Substitutions in a minibinder against a bacterial nucleotidyltransferase domain protein

Our target is a bacterial polymerase beta nucleotidyltransferase domain-containing protein.

Here is its sequence, which may cover just one domain: MSSDHFDIAGIEKQYTKKILALFKNMPAGTSLILFGSRAKGNYREGSDIDLAIKGSGVTLDQRTQWLAEYENLFLPWKLDLVIYELTESQNLKEHIDRVGKQLLRW

And here is the 70-residue minibinder we start from: MSRAERYLEAQVEAWRRENGGRYPSPQEAADLGDSLLELLRAEGIPEEEIRALLKRLMRWLWEAWKREQQ

All structures and effects on binding are computed rather than measured, so they may be mistaken.

Our first candidate carries M58K, in the binder's third helix, and its predicted interaction with the target suffers. In the starting design, which is our reference, the methionine rests against the target's F74 and L75. With lysine the complex cannot be modelled reliably, so we have no new contacts to inspect, though a charge plausibly sits badly among such nonpolar side chains. We keep the methionine.

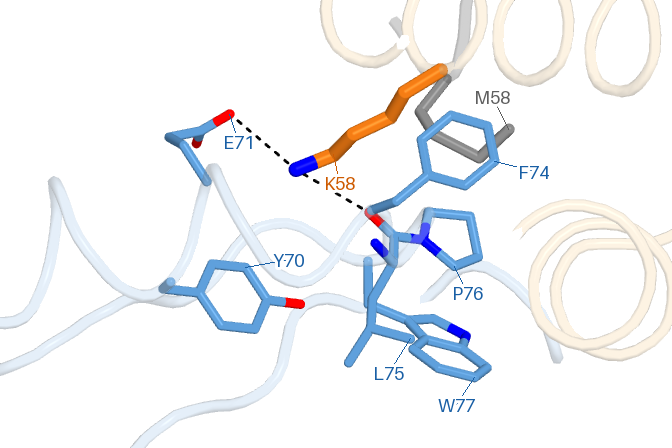
M58K near the target's F74, L75 and P76, with the old side chain in gray, the new one in orange and target residues in blue. Each close-up shows one of several predicted models, with close polar atoms joined by dashes; a bond that most other predictions lack is treated as absent in the text.

Next comes R51K, in the same helix, and what it produces is tighter predicted binding. Arginine and lysine both lie against the target's F74, and both are positive. The visible difference is further along, where the binder's R59 gains a salt bridge to the target's E71, so the benefit may be indirect. This candidate becomes the reference.

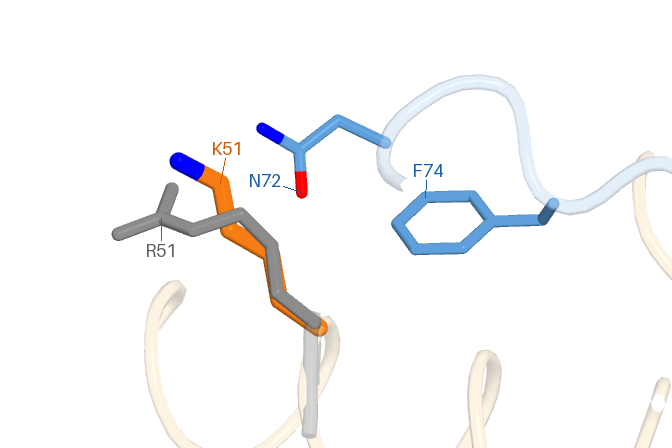
R51K with the target's N72 and F74.

In the second helix, what Q27N does to predicted binding is strengthen it greatly. The glutamine touches the target's E12 and hydrogen bonds to it. Asparagine, one methylene shorter, bonds to the target's backbone at G10 and E12 while nestling against E12 and W77. The shorter amide seems to have the right reach for this loop.

Elsewhere, the binder's M58 now meets the target's P76, and its W62 bonds to the target's backbone at G46. Binder residues D31 and D34 give up side-chain hydrogen bonds to the target's Y15, and the binder's K55 leaves the target's N72. We carry Q27N forward along with R51K.

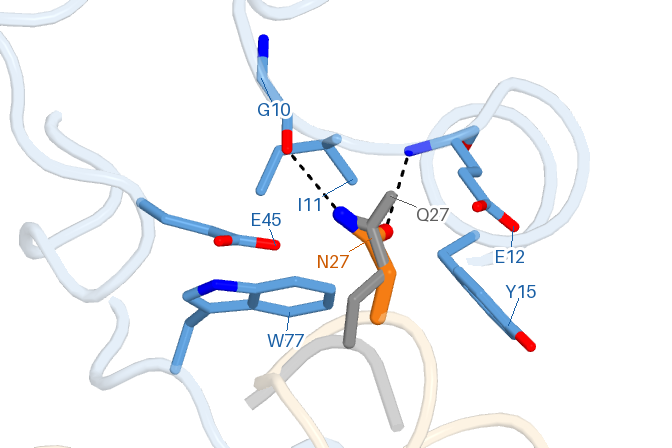
Q27N among the target's G10, E12, Y15 and W77.

The W65Y variant of the binder loses a great deal of predicted affinity. Late in the third helix, the tryptophan lies across the target's E45 and G46. Tyrosine trades that for a hydrogen bond to E45, and the binder's W62 loses both its bond to G46 and its contact with the target's P76. A broad ring apparently serves this loop better than a smaller ring with a hydroxyl, and W65 stays.

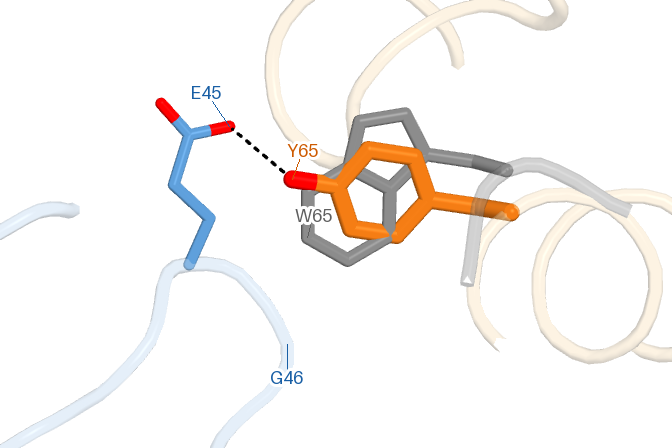
W65Y beside the target's E45 and G46.

With L37R, in the second helix, the modelled interaction suffers badly. Both side chains touch the target's F74, but arginine brings a charge to the ring, which is probably a poor exchange for leucine's hydrocarbon. The binder's D31 also comes near the like-charged E12 of the target, while gaining hydrogen bonds to Q14 and Y15 there. The reference is unchanged.

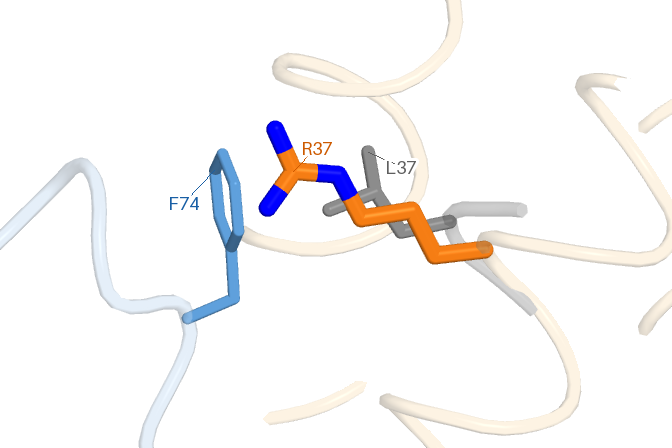
L37R and the target's F74.

What M58H produces is much weaker predicted binding. In the reference, methionine spans the target's F74, L75 and P76. Histidine still touches the last two and hydrogen bonds to the backbone of F74. The binder's A30 gains contact with P76, but its W62 loses that contact, and its K55 comes away from the target's E71 and F74. Taken with the lysine result, this suggests a site suited to a flexible, nonpolar chain, and M58 remains.

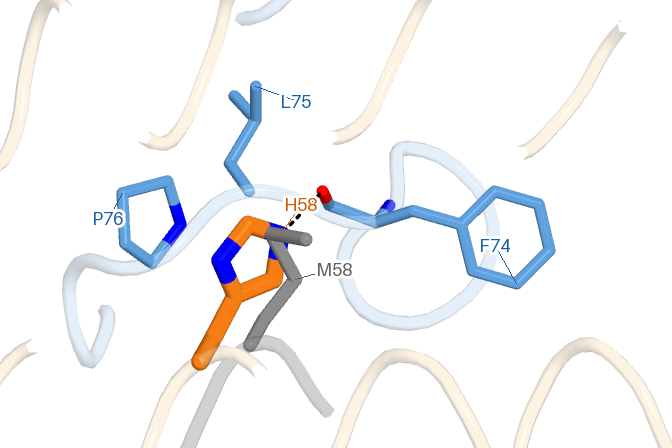
M58H alongside the target's F74, L75 and P76.

One helical turn further on, W62L is predicted to strengthen binding. Tryptophan touches the target's G46 and P76 and bonds to the G46 backbone. Leucine keeps only the P76 contact, and the binder's W65 also lets go of G46. A compact aliphatic group may fit the proline ring more comfortably, but the contacts alone do not explain the gain. W62L joins R51K and Q27N in the reference.

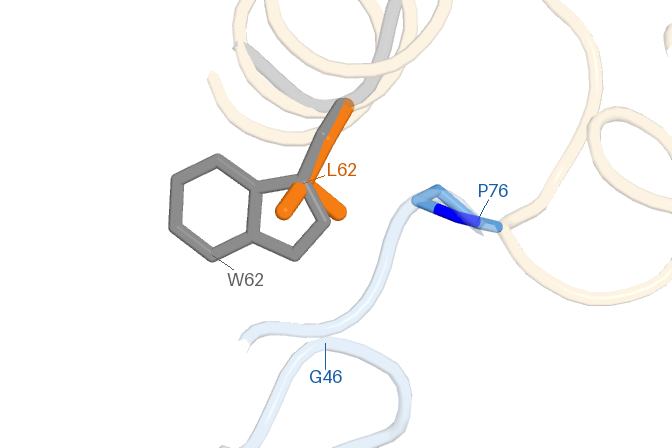
W62L with the target's G46 and P76.

The K51N variant keeps about the same predicted affinity. Asparagine touches the target's F74 as lysine does, despite being shorter and neutral. We can infer that a positive charge is not essential at this position. With no clear advantage to the substitution, we stay with lysine.

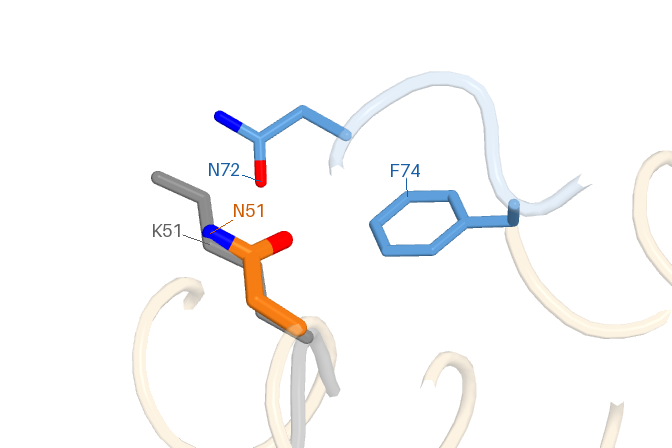
K51N near the target's N72 and F74.

With K55R, also in the third helix, the computed interaction is essentially unaffected. Lysine lies along the target's E71 and F74. Arginine preserves both contacts and adds hydrogen bonds to the target's N72 and the backbone of E71. Polar groups give up water to make such bonds, which may be why they bring no net gain. The reference keeps K55.

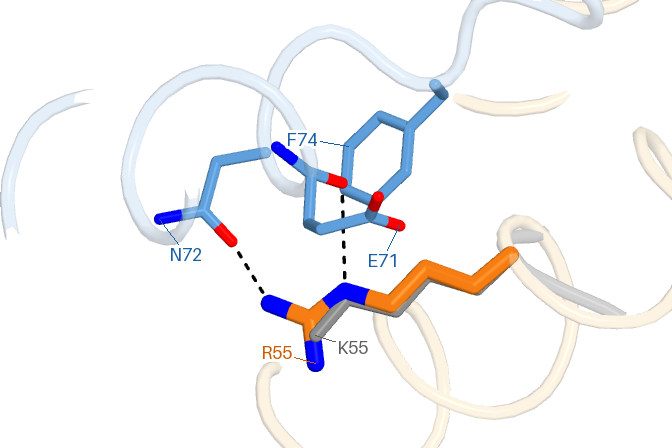
K55R with the target's E71, N72 and F74.

What L62K produces in the prediction is weaker binding. Leucine touches only the target's P76, whereas lysine also reaches G46 and hydrogen bonds to its backbone. The cost of partly burying a charged amine may outweigh that bond, so here a richer set of contacts goes with a poorer result. Leucine stays.

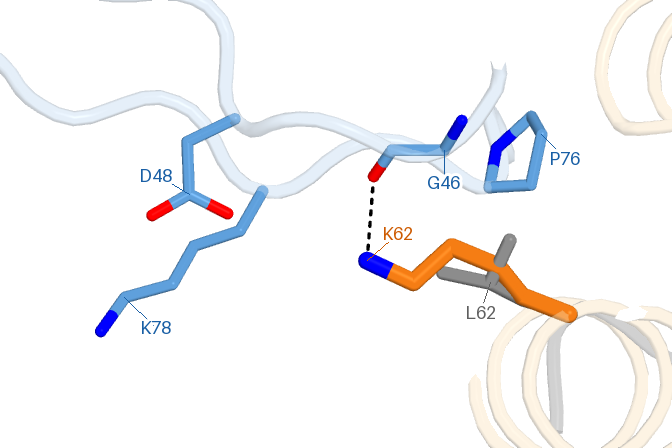
L62K among the target's G46, D48, P76 and K78.

Back in the second helix, what D34A does to predicted binding is leave it much as it is. Aspartate forms a salt bridge with the target's K18, while alanine makes no lasting contact. Meanwhile the binder's D31 gains a hydrogen bond to the target's Y15 and approaches the negative E12. The salt bridge seems dispensable, as those exposed to water often are, though the reference retains D34.

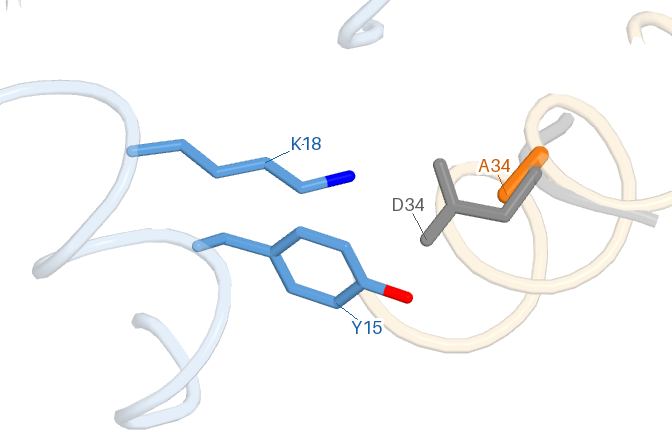
D34A beside the target's Y15 and K18.

The A30I variant, changed in the same helix, loses predicted affinity heavily. Alanine sits against the target's Y15 and W77, and isoleucine extends to L75 and P76 as well. But the binder's N27 loses its hydrogen bonds to the target's backbone at G10 and E12, along with its packing against E12. The added bulk probably wedges that part of the interface open. We keep the alanine.

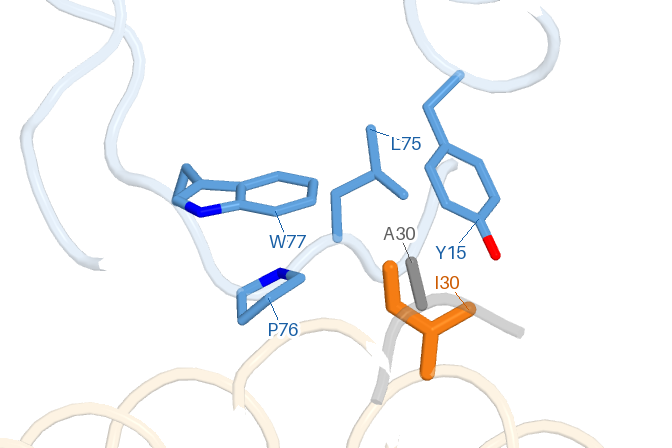
A30I among the target's Y15, L75, P76 and W77.

Next door, with D31E, the predicted interaction is about the same. The binder's residue 31 hydrogen bonds to the target's Y15 through its own backbone, and glutamate does this just as aspartate does. Lengthening the side chain adds no contact, and the reference stands.

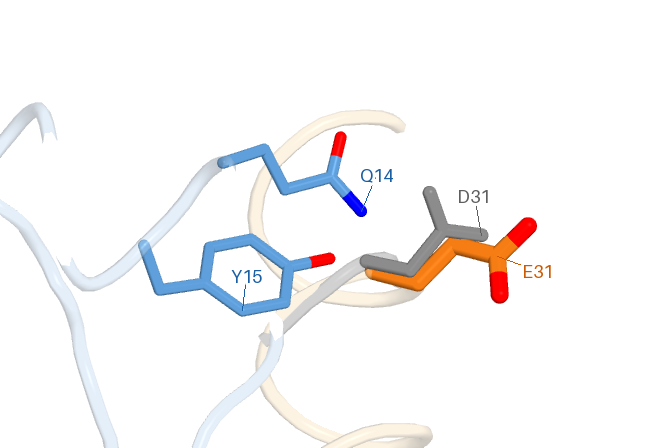
D31E with the target's Q14 and Y15.

What D31L produces is likewise essentially unaltered binding in the model. Leucine removes the charge altogether, yet the backbone bond to the target's Y15 persists. A contact made through the main chain would explain why such different side chains are tolerated. We continue with D31.

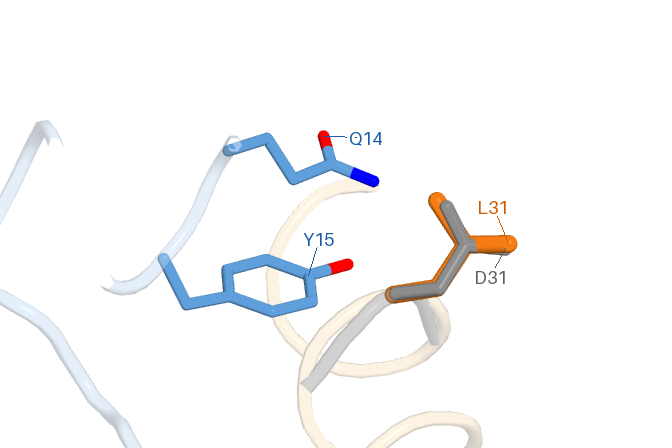
D31L with the target's Q14 and Y15.

Returning to the third helix, L62H is expected to leave binding roughly as it is. Histidine keeps leucine's contact with the target's P76, and also touches G46 and bonds to its backbone. The binder's W65 regains G46 and its K55 bonds to the target's N72, while its M58 loses P76. These changes may cancel out. Tryptophan, lysine and histidine all make the G46 bond and none outdoes leucine, which we keep.

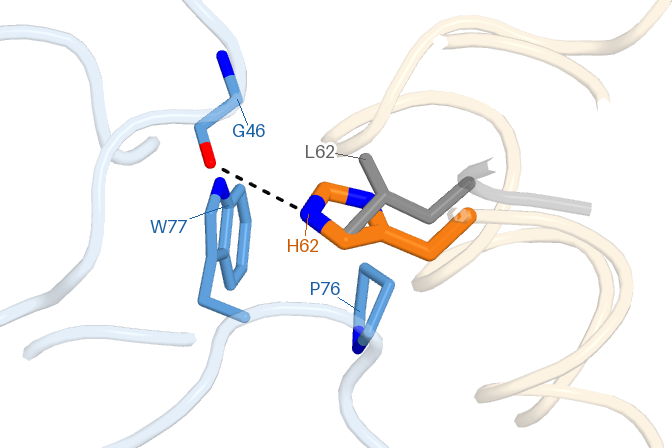
L62H near the target's G46, P76 and W77.

The A30L variant shows a large loss of predicted affinity. Like isoleucine, leucine adds the target's L75 and P76 to alanine's contacts with Y15 and W77, and again the binder's N27 loses its hold on the target's G10 and E12. Two differently branched side chains cause the same disruption, which points to size as the trouble. A30 remains.

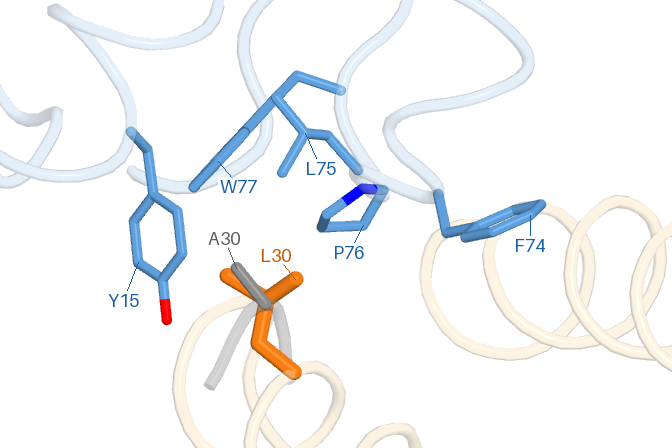
A30L among the target's Y15, L75, P76 and W77.

With D34E, the modelled interaction is largely unaffected. Glutamate maintains the salt bridge to the target's K18 and also touches and hydrogen bonds to Y15. The binder's D31 gains a bond to Y15 too, but draws close to the like charge of the target's E12. Neither removing nor lengthening the acid at position 34 seems to matter much, and the reference is unchanged.

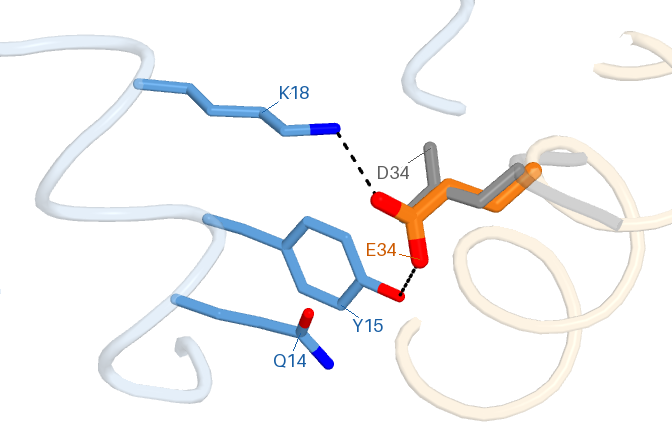
D34E beside the target's Q14, Y15 and K18.

What N27E produces is far weaker predicted binding. Glutamate still touches the target's E12 and W77 and bonds to the E12 backbone, but the bond to G10 is gone, and its negative charge sits near that of E12. The binder's D31 gains a hydrogen bond to the target's Y15. Since glutamine also fares much worse than asparagine, length probably hurts here, and repulsion may add to it. We keep N27.

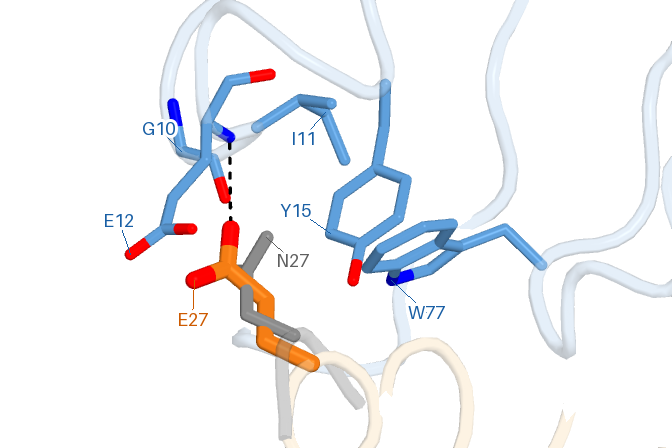
N27E among the target's G10, E12, Y15 and W77.

Near the end of the third helix, what K66M does to predicted binding is leave it about where it is. Lysine only grazes the target's G46, and methionine makes no consistent contact. The position appears too peripheral for this substitution to matter, and it is not carried forward.

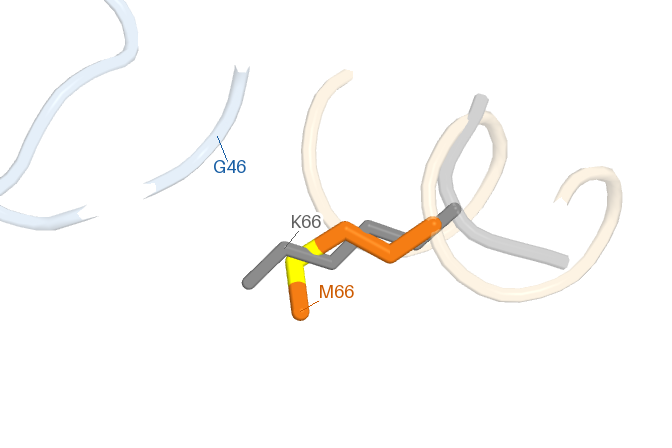
K66M and the target's G46.

The best design overall therefore combines Q27N, R51K and W62L. It is predicted to bind far better than the starting design, and its interface is modelled with confidence.

Here is its sequence: MSRAERYLEAQVEAWRRENGGRYPSPNEAADLGDSLLELLRAEGIPEEEIKALLKRLMRWLLEAWKREQQ

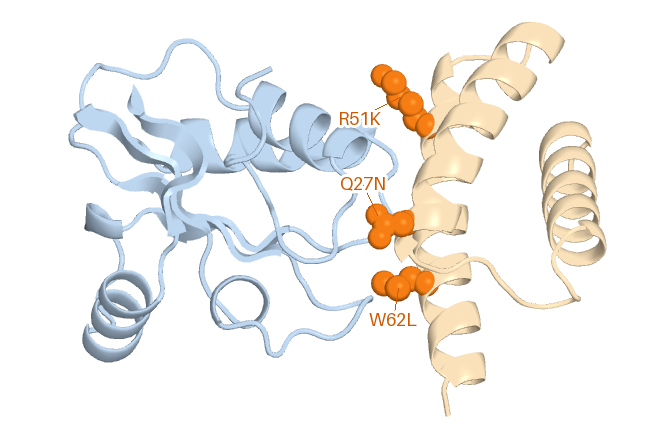
The whole final complex, with the target in pale blue, the binder in pale orange and the side chains changed by Q27N, R51K and W62L as orange spheres.

So what does this target want from a binder? On the binder's second helix, the predictions favor a short, neutral amide at 27, where asparagine bonds to the target's backbone at G10 and E12, and a small residue at 30, where alanine fits against the target's Y15 and W77. Beside them, the binder's P26 meets the target's E45 and W77, and its A29 meets the target's P76, though neither binder position is varied here.

Around the target's loop from F74 to P76, the predictions favor nonpolar side chains: leucine at 37, methionine at 58 and a medium-sized residue such as leucine at 62, where histidine does about as well. The binder's untested L54 also lies against F74. At 65 they prefer tryptophan to tyrosine, next to the target's E45, and at 51 lysine or asparagine to arginine. The binder's R59 supplies a salt bridge to the target's E71, while binder positions 31, 34, 55 and 66 tolerate the substitutions we have seen.

The predictions argue against bulk at 30, a longer or acidic side chain at 27, a polar replacement at 58, and positive charge at 37 or 62. They also give little reason to chase extra hydrogen bonds at the expense of a side chain that already fits.